Q: The target is a DUF3368 domain-containing protein, with this sequence: MSVVSNASPLISTARIGKLDLLHQLYGEVFIPEAVWHEVVVKGAGEPGADEVKAATWIKIQSVTNTTLVHALRQELDAGEAEAIVLTMEMQAELLLMDERVGREVARHLGLRYTGLIGVLVEAKHKGVLSAVKHLLDALRDIAGFRIRDTLYERELQNEGEEL

The binder starts as: SMYDKFMDILHEFDIDEDLLFWRLREAERELSPEESEIANEVADIVKAYARRRGLVSEEGKRILREILERVLGL

Folding the sequences together gives this model.
Amino acid sequence: MSVVSNASPLISTARIGKLDLLHQLYGEVFIPEAVWHEVVVKGAGEPGADEVKAATWIKIQSVTNTTLVHALRQELDAGEAEAIVLTMEMQAELLLMDERVGREVARHLGLRYTGLIGVLVEAKHKGVLSAVKHLLDALRDIAGFRIRDTLYERELQNEGEEL
Amino acid sequence: SMYDKFMDILHEFDIDEDLLFWRLREAERELSPEESEIANEVADIVKAYARRRGLVSEEGKRILREILERVLGL
């Protein structure tokens, strides 16, 4: 399975101590150079940066269609634009992206995507995680994730966890 | 595909796509071509129902999500 990630899923999982979850679910994860730069270079010293830098299963892959990247930069930041283009170039099976505008662009381009909540739900169903409530709480508190109340409550009901 | 048809429903009715993403991917891998065609027909029926009922309120979205979950075997 080939998976491309934007910066936010990497940083958020690292900040809650669960970066290895992406490795367990997907094996290798590919990122464009702009995502690496954002997380490791610009984010040096920030929570999560060292974990991402040390993860040998995170592979940097350069995009080649820079014309398309520049066109997408009209609505998206560099990491988002490059992640979408890399997904297309690799014919990746999945793009990890939480940003609404980036997800809309990915959808219009026929790409398959999910966000961090989808990763956690899949991990719970596959038995990689036994519980997700504390991770949802941490995502809201530490990473500043906006989680809809109905999603949060419904997900816990589906997974058999208490609110 | 059945994946695309169900994702279009989630998008049109503003239901959180991430809740059902993994199940749609698994269903796509598990279903035979014949079963996938049945799933396509079911998706069309569910979409038409949701449009006819105007399931756009928070309660309507909850009902639609439950229907989709039952159709997908959750």
């Amino acid at each position: 399975m080939s998976v491309v990630s934007n910066a936010s899923p990497l940083i958020s999982t690292a900040r809650i101590g669960k970066l290895d979850l992406l490795h367990q679910l997907y094996g290798e994860v590919f990122i464009p150079e702009a995502v690496w730069h954002e997380v490791v270079v610009k984010g040096a010293g920030e929570p999560g940066a060292d974990e991402v830098k040390a993860a040998t299963w995170i592979k940097i892959q350069s995009v080649t269609n820079t014309t398309l990247v520049h066109a997408l930069r009209q609505e998206l930041d560099a990491g988002e634009a490059e992640a979408i283009v890399l997904t297309m170039e690799m014919q990746a099976e999945l793009l990890l992206m939480d940003e609404r505008v980036g997800r809309e662009v990915a959808r219009h381009l026929g790409l398959r995507y999910t966000g961090l909540i989808g990763v956690l739900v899949e991990a719970k169903h596959k038995g990689v995680l036994s519980a997700v409530k504390h991770l949802l709480d941490a995502l809201r508190d530490i990473a500043g994730f906006r989680i809809r109340d109905t999603l949060y409550e419904r997900e816990l009901q589906n997974e058999g966890e208490e609110l | 595909s059945m994946y695309d048809k169900f994702m279009d429903i989630l998008h049109e009715f503003d239901i959180d796509e991430d809740l059902l993403f993994w199940r749609l991917r698994e269903a796509e891998r598990e279903l035979s071509p014949e079963e996938s065609e049945i799933a396509n027909e079911v998706a069309d029926i569910v979409k038409a129902y949701a449009r006819r009922r105007g399931l756009v309120s928070e309660e309507g979205k909850r009902i639609l999500r439950e229907i989709l979950e039952r159709v997908l075997g959750l």

A: All structures and binding changes here are computed predictions, not measurements.

Q: The first round makes the binder replacements H11E and E17D. What do the original residues touch?

A: H11 hydrogen-bonds and packs with target R107, and E17 does both with target Y113. Predicted affinity decreases sharply, and no reliable binding arrangement emerges. The shorter aspartate may fail to reach Y113, though either replacement could be responsible.

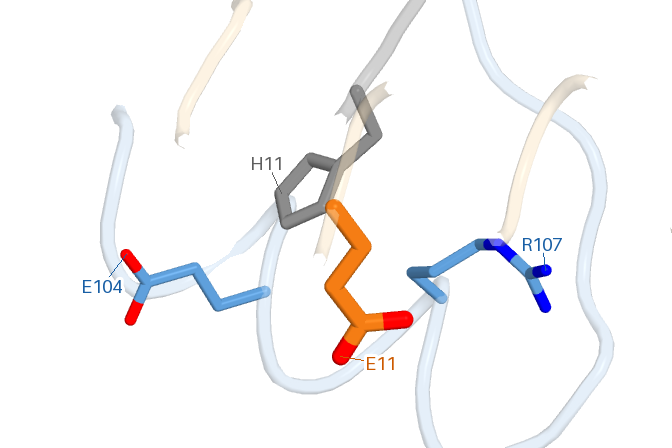
H11E beside target E104 and R107, with the old side chain gray, the new one orange and target residues blue. Here and below, any dashes link polar atoms that lie close in one sampled model; some don't hold up in repeat predictions, and the text doesn't count them.

Q: What about Y3W with F21S?

A: Y3 rests on target R112, and F21 on target L94, Y113 and T114. The pair is predicted to strengthen binding and becomes the parent sequence. W3 lies against R112 and Y113 and hydrogen-bonds to the target's L111 backbone, while S21 hydrogen-bonds to T114. The binder shifts, its D8 and E17 gaining salt bridges to target R107 and R103. A larger ring at 3 and less bulk at 21 may together allow a closer fit.

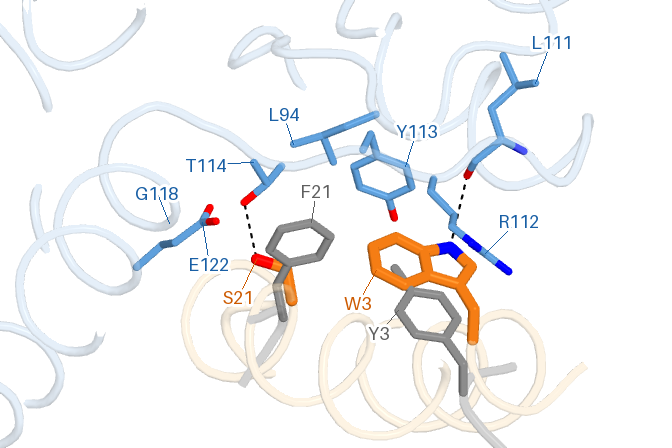
F21S and Y3W with target L94, L111, R112, Y113 and T114.

Q: And D4N, D8A, L19Y and R25F?

A: D4 grazes target G110, D8 pairs with target R107, L19 leans on target L151, and R25 contacts target L94 and E122. This variant underperforms in silico. Y19 adds contacts with target V121 and R154, and F25 with target M1, E93 and R112, but N4 and A8 hold nothing steadily. The extra packing probably cannot repay the lost salt bridges and binder D18's lost hydrogen bonds.

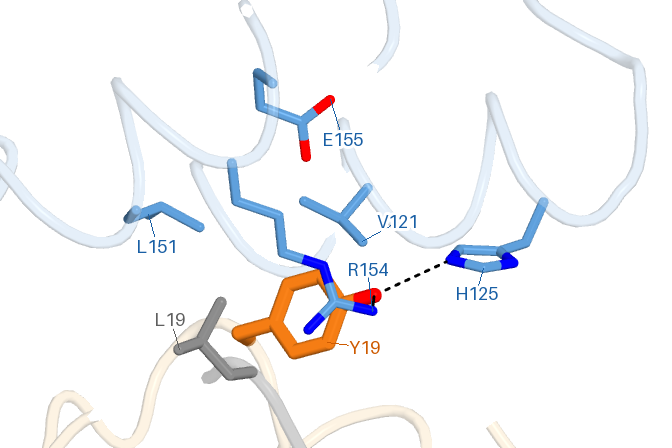
L19Y among target V121, L151 and R154.

Q: How do E17H, D18E, R25E and R65H fare?

A: E17 and D18 both form salt bridges with target R103, and D18 hydrogen-bonds to target T114 and the G115 backbone. R25 pairs with target E122; R65 lies against target R154. The predicted loss is large, with no dependable pose. Disturbing both partners of R103 is a plausible cause, as is placing an acid near E122.

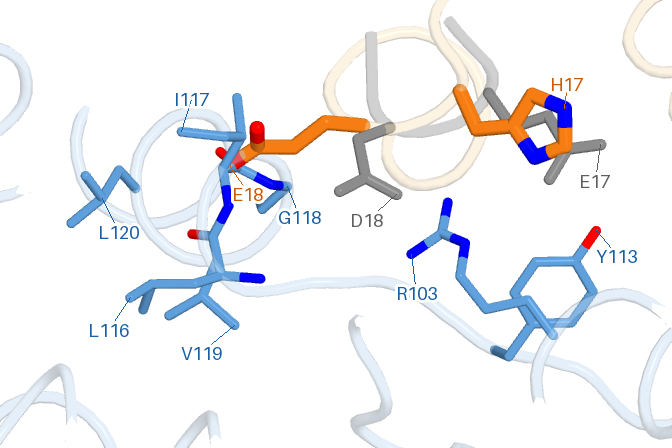
D18E and E17H, overlaid on the parent pose, near target R103, Y113 and I117.

Q: What happens with E17G and D18H?

A: These are the same acids that grip target R103. The change is predicted to destabilize the complex severely, leaving its geometry uncertain. Neither new residue is negatively charged, and glycine can loosen a helix, so this anchor probably disappears.

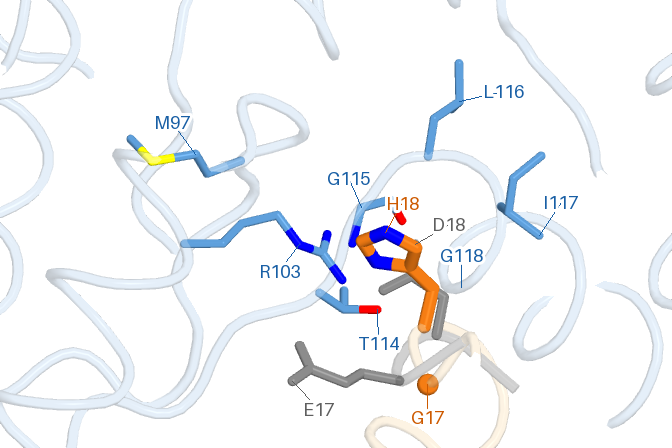
D18H and E17G, overlaid on the parent pose, near target R103, T114 and G115.

Q: Next come D4E and D14A.

A: D4 only brushes target G110, while D14, in a loop, holds target R148 by a salt bridge and a backbone hydrogen bond. Predicted affinity decreases steeply, and the binder finds no clear placement. Losing the charge at 14 seems the likelier cause.

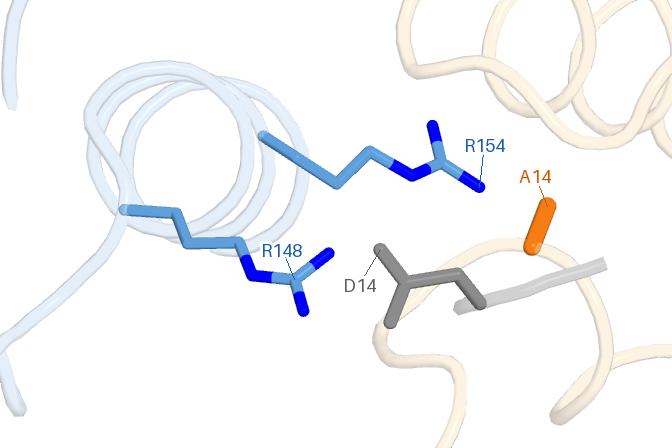
D14A, overlaid on the parent pose, with target R148 and R154.

Q: What do K5R and W22Y do?

A: K5 has no lasting target contact; W22 sits against target E122 and H125. The variant underperforms badly in silico and yields no trustworthy pose. Suspicion falls on the smaller ring at 22, although it is not changed alone.

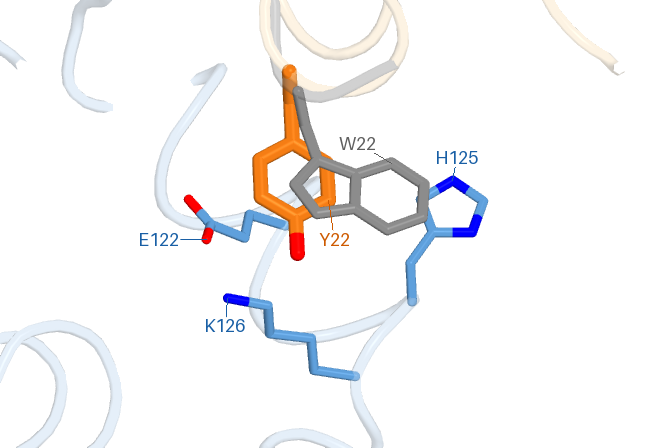
W22Y, overlaid on the parent pose, beside target E122, H125 and K126.

Q: Suppose W3Y, H11E, S21I and W22Y are combined?

A: W3 covers target R112 and Y113, H11 holds target R107, S21 hydrogen-bonds to target T114, and W22 meets target E122 and H125. A large predicted loss follows, with the pose unresolved. Both tryptophans shrink and isoleucine lacks serine's hydroxyl, so several contacts may suffer together.

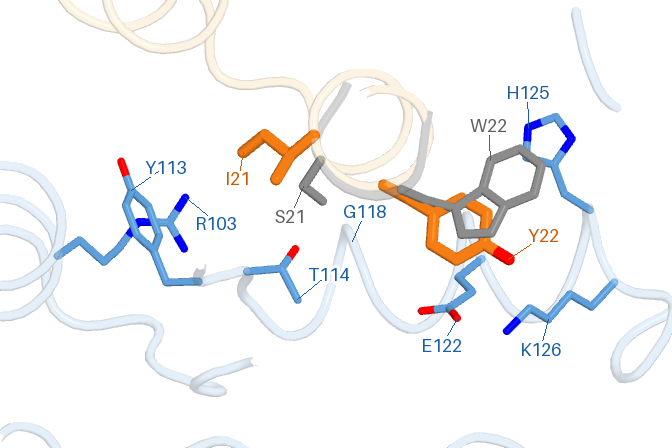
W22Y and S21I, overlaid on the parent pose, near target T114, E122 and H125.

Q: And W3Y with D14Q, R23N and E58N?

A: W3 lies on target R112 and Y113, and D14 pairs with target R148. R23 and E58 just skim target H125 and T150. The set is predicted to weaken binding greatly, and no convincing complex forms. Tyrosine at 3 is compatible with the starting pose, which points more toward the neutralized D14.

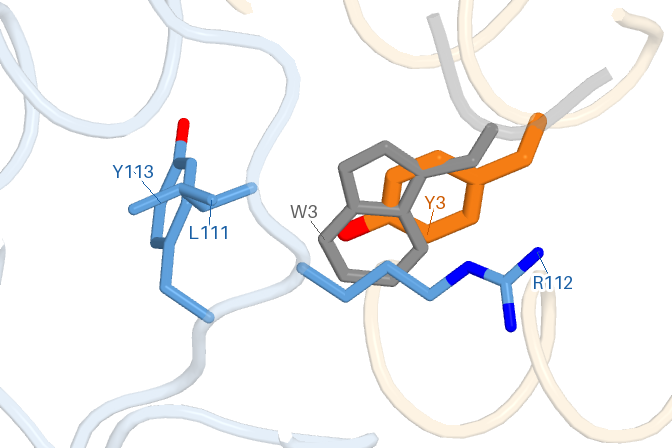
W3Y, overlaid on the parent pose, with target L111, R112 and Y113.

Q: Where do D14V and E69A lead?

A: D14 and E69 form salt bridges with target R148 and R154, respectively. Predicted affinity decreases markedly, without a reliable pose. Nonpolar side chains presumably leave both arginines unpartnered.

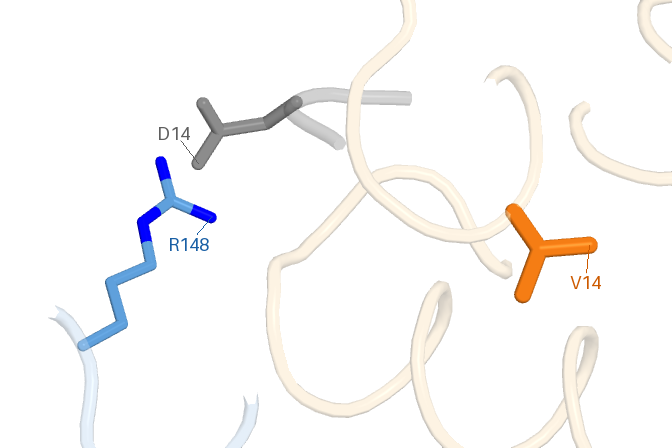
D14V, overlaid on the parent pose, beside target R148.

Q: What about D4E, S21A, E28Q and R65E?

A: D4 skims target G110, S21 hydrogen-bonds to target T114, E28 pairs with target R112, and R65 sits near the like-charged target R154. The result is a heavy predicted loss and an uncertain arrangement. Giving up the hydroxyl at 21 and the charge at 28 may outweigh any relief of repulsion at 65.

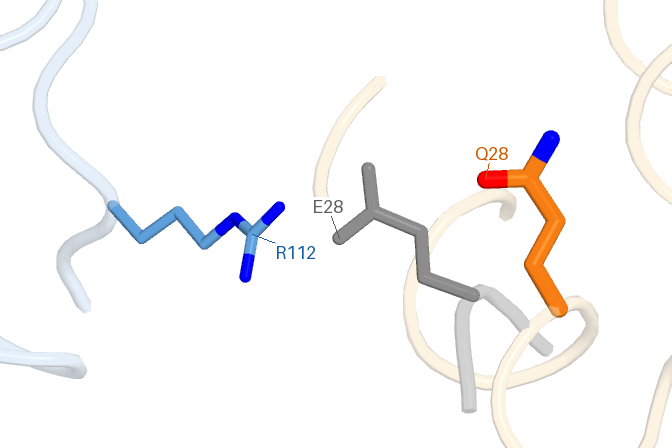
E28Q, overlaid on the parent pose, beside target R112.

Q: How about D16E, R25N, R65S and E69R?

A: D16 grazes target R148, and R25 contacts target L94 and E122. R65 crowds target R154, with which E69 pairs. This variant strongly outperforms in silico and becomes the parent sequence. N25 hydrogen-bonds to the target's E93 backbone and packs against L94 and R112. S65 hydrogen-bonds to target E155, R69 pairs with target E159, and E16 remains marginal. Binder D4 also picks up target R107. Removing repulsion while engaging the target's acids probably helps, but no single replacement can take the credit.

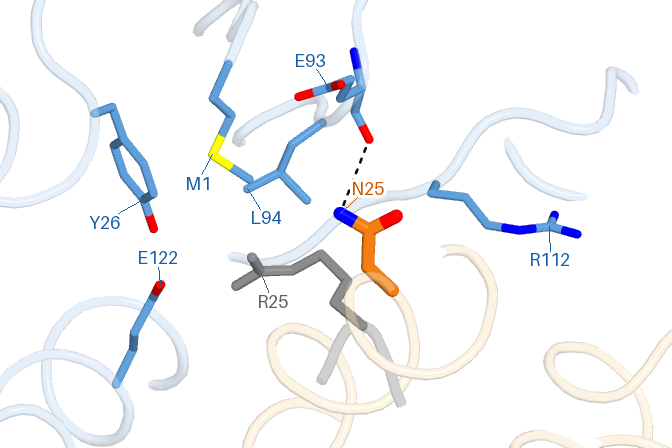
R25N among target E93, L94, R112 and E122.

Q: What follows from W3L, W22Y, N25Y and E58D?

A: W3 rests on target R112 and Y113, and W22 spans target G118, V121, E122 and H125. N25 holds the target's E93 backbone, and E58 leans on target R154. Predicted affinity decreases sharply. L3 scarcely reaches R112, Y22 trades G118 and V121 for target K126, and D58 loses steady contact. Y25 finds the Y113 backbone, apparently too little to offset the thinner packing elsewhere.

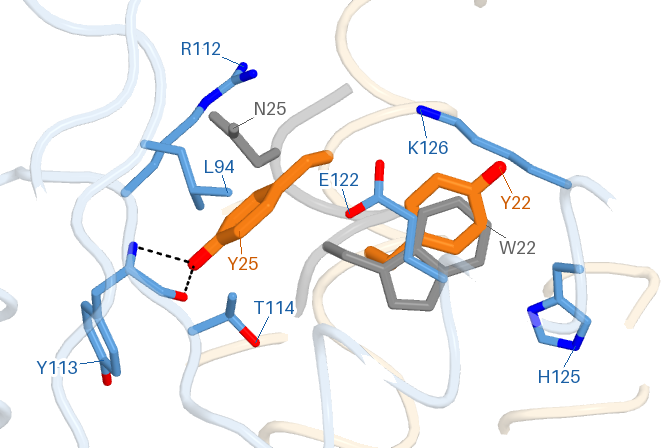
W22Y and N25Y with target L94, Y113, E122, H125 and K126.

Q: And W3L and N25Y with E16D and E28M?

A: W3, N25 and E28 all contact target R112, E28 through a salt bridge; E16 brushes target I117 and R148. These are predicted to destabilize the complex greatly, and no firm pose appears. R112 may lose both its aromatic cover and its charge partner.

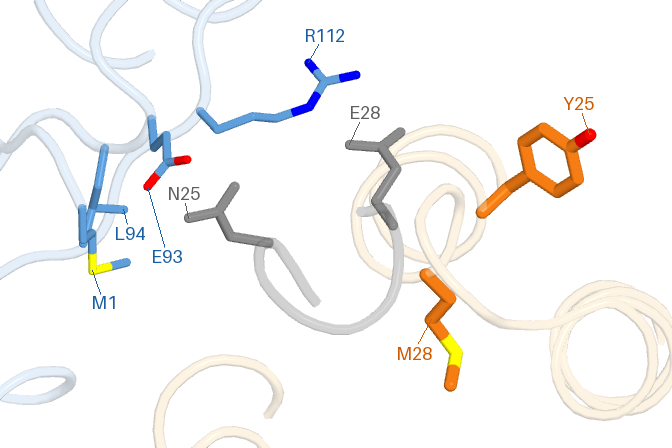
N25Y and E28M, overlaid on the parent pose, near target E93, L94 and R112.

Q: Now D14W, S21Y, E26I and R62K?

A: D14 and E26 pair with target R148 and K126, S21 hydrogen-bonds to target T114, and R62 rests on target N158. The predicted loss is severe, with no dependable placement. The acids' salt bridges become impossible, and tyrosine may crowd T114.

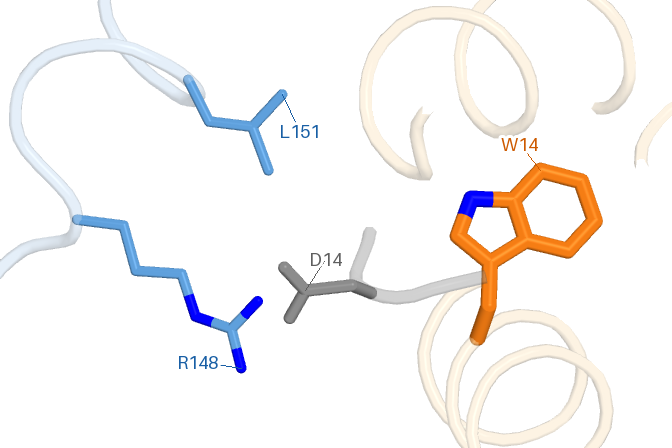
D14W, overlaid on the parent pose, by target R148 and L151.

Q: What of E17N, E28D, E58D and S65T?

A: E17 engages target R103 and Y113, E28 target R112, E58 target R154, and S65 target E155. The variant falls far short of the parent sequence in silico, its pose unresolved. Each glutamate gives way to something shorter, so reach may matter alongside the charge lost at 17.

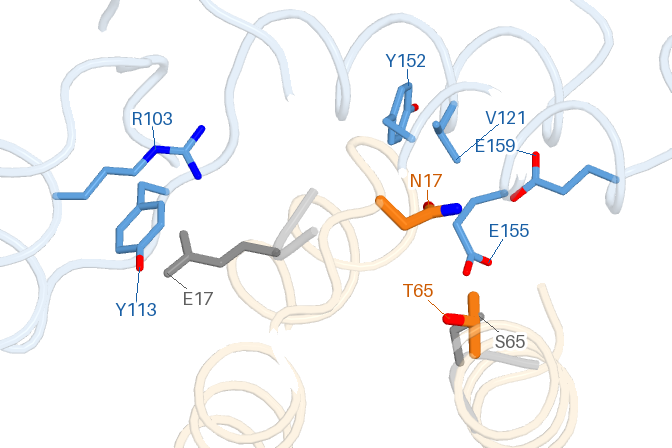
E17N and S65T, overlaid on the parent pose, near target R103, Y113 and E155.

Q: How do D18N, W22N, S65K and L74T compare?

A: D18 binds target R103 and the G115 and G118 backbone. W22 and L74 both touch target H125, and S65 hydrogen-bonds to target E155. The combination is predicted to weaken binding drastically, with no credible arrangement. Asparagines likely sacrifice both the charge at 18 and the broad packing at 22.

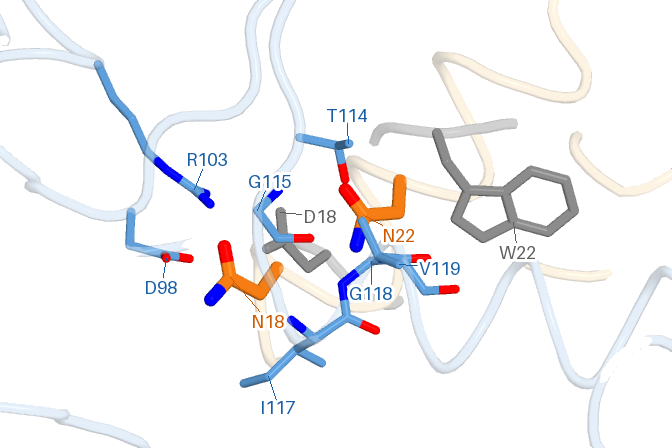
D18N and W22N, overlaid on the parent pose, near target R103, G115 and G118.

Q: And R29Y with S65H?

A: R29 lies against target E93, and S65 hydrogen-bonds to target E155. Predicted affinity decreases greatly, and the binder has no reliable position. Histidine might be too bulky at 65, but the contacts do not settle the cause.

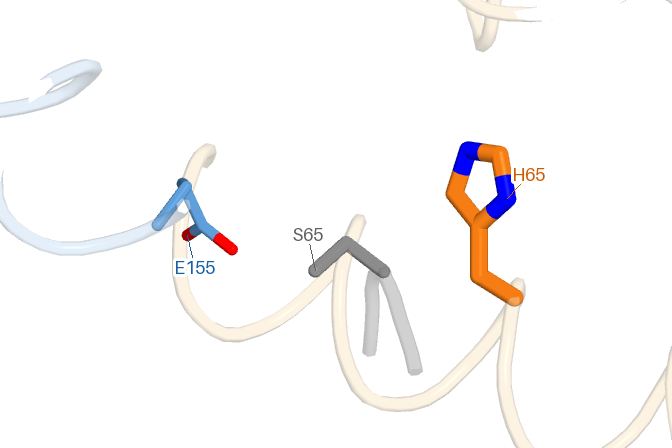
S65H, overlaid on the parent pose, beside target E155.

Q: What happens with W22Y and E58F?

A: W22 covers target G118, V121, E122 and H125; E58 touches target R154. There is a large predicted loss. Y22 again leaves G118 and V121 for target K126, F58 settles on target L151, and binder N25 releases target E93 and L94. Every variant with Y22 underperforms, suggesting that tryptophan's broader ring matters, though other replacements always accompany it.

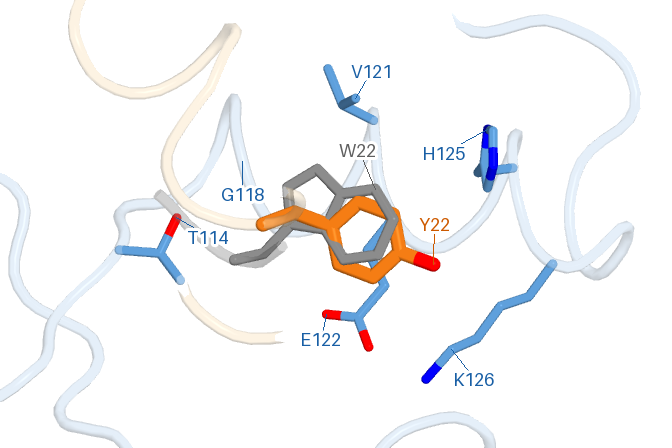
W22Y with target G118, V121, E122, H125 and K126.

Q: Which design is best overall?

A: The one carrying Y3W, F21S, D16E, R25N, R65S and E69R, which far outperforms the start in silico: SMWDKFMDILHEFDIEEDLLSWRLNEAERELSPEESEIANEVADIVKAYARRRGLVSEEGKRILSEILRRVLGL

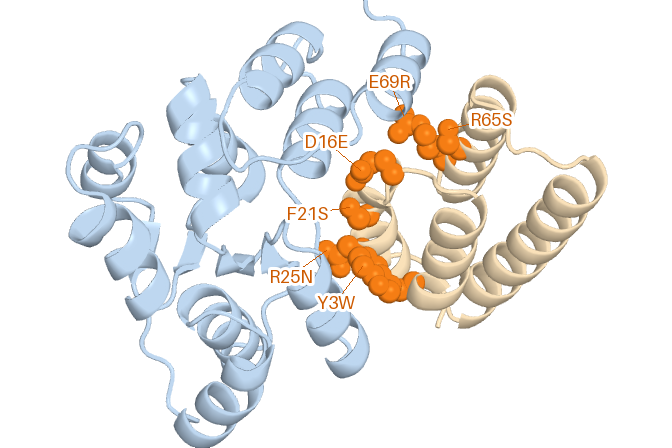
The final complex, target pale blue and binder pale orange, with side chains that differ from the start as orange spheres.

Q: What does this target want from a binder?

A: The predictions favor acids facing its arginines: binder D4 and D8 at R107, D14 at R148, E17 and D18 at R103, and E28 at R112. They favor tryptophan at 3, over target R112 and Y113, and at 22, across target G118 to H125. Small polar residues suit 21, 25 and 65, hydrogen-bonding to target T114, the E93 backbone and E155, while arginine at 69 meets target E159.

They disfavor neutralizing those acids, altering the length of E17 or D18, shrinking the tryptophans, and adding bulk at 21 or 65. Because replacements always come in groups, each preference remains an inference.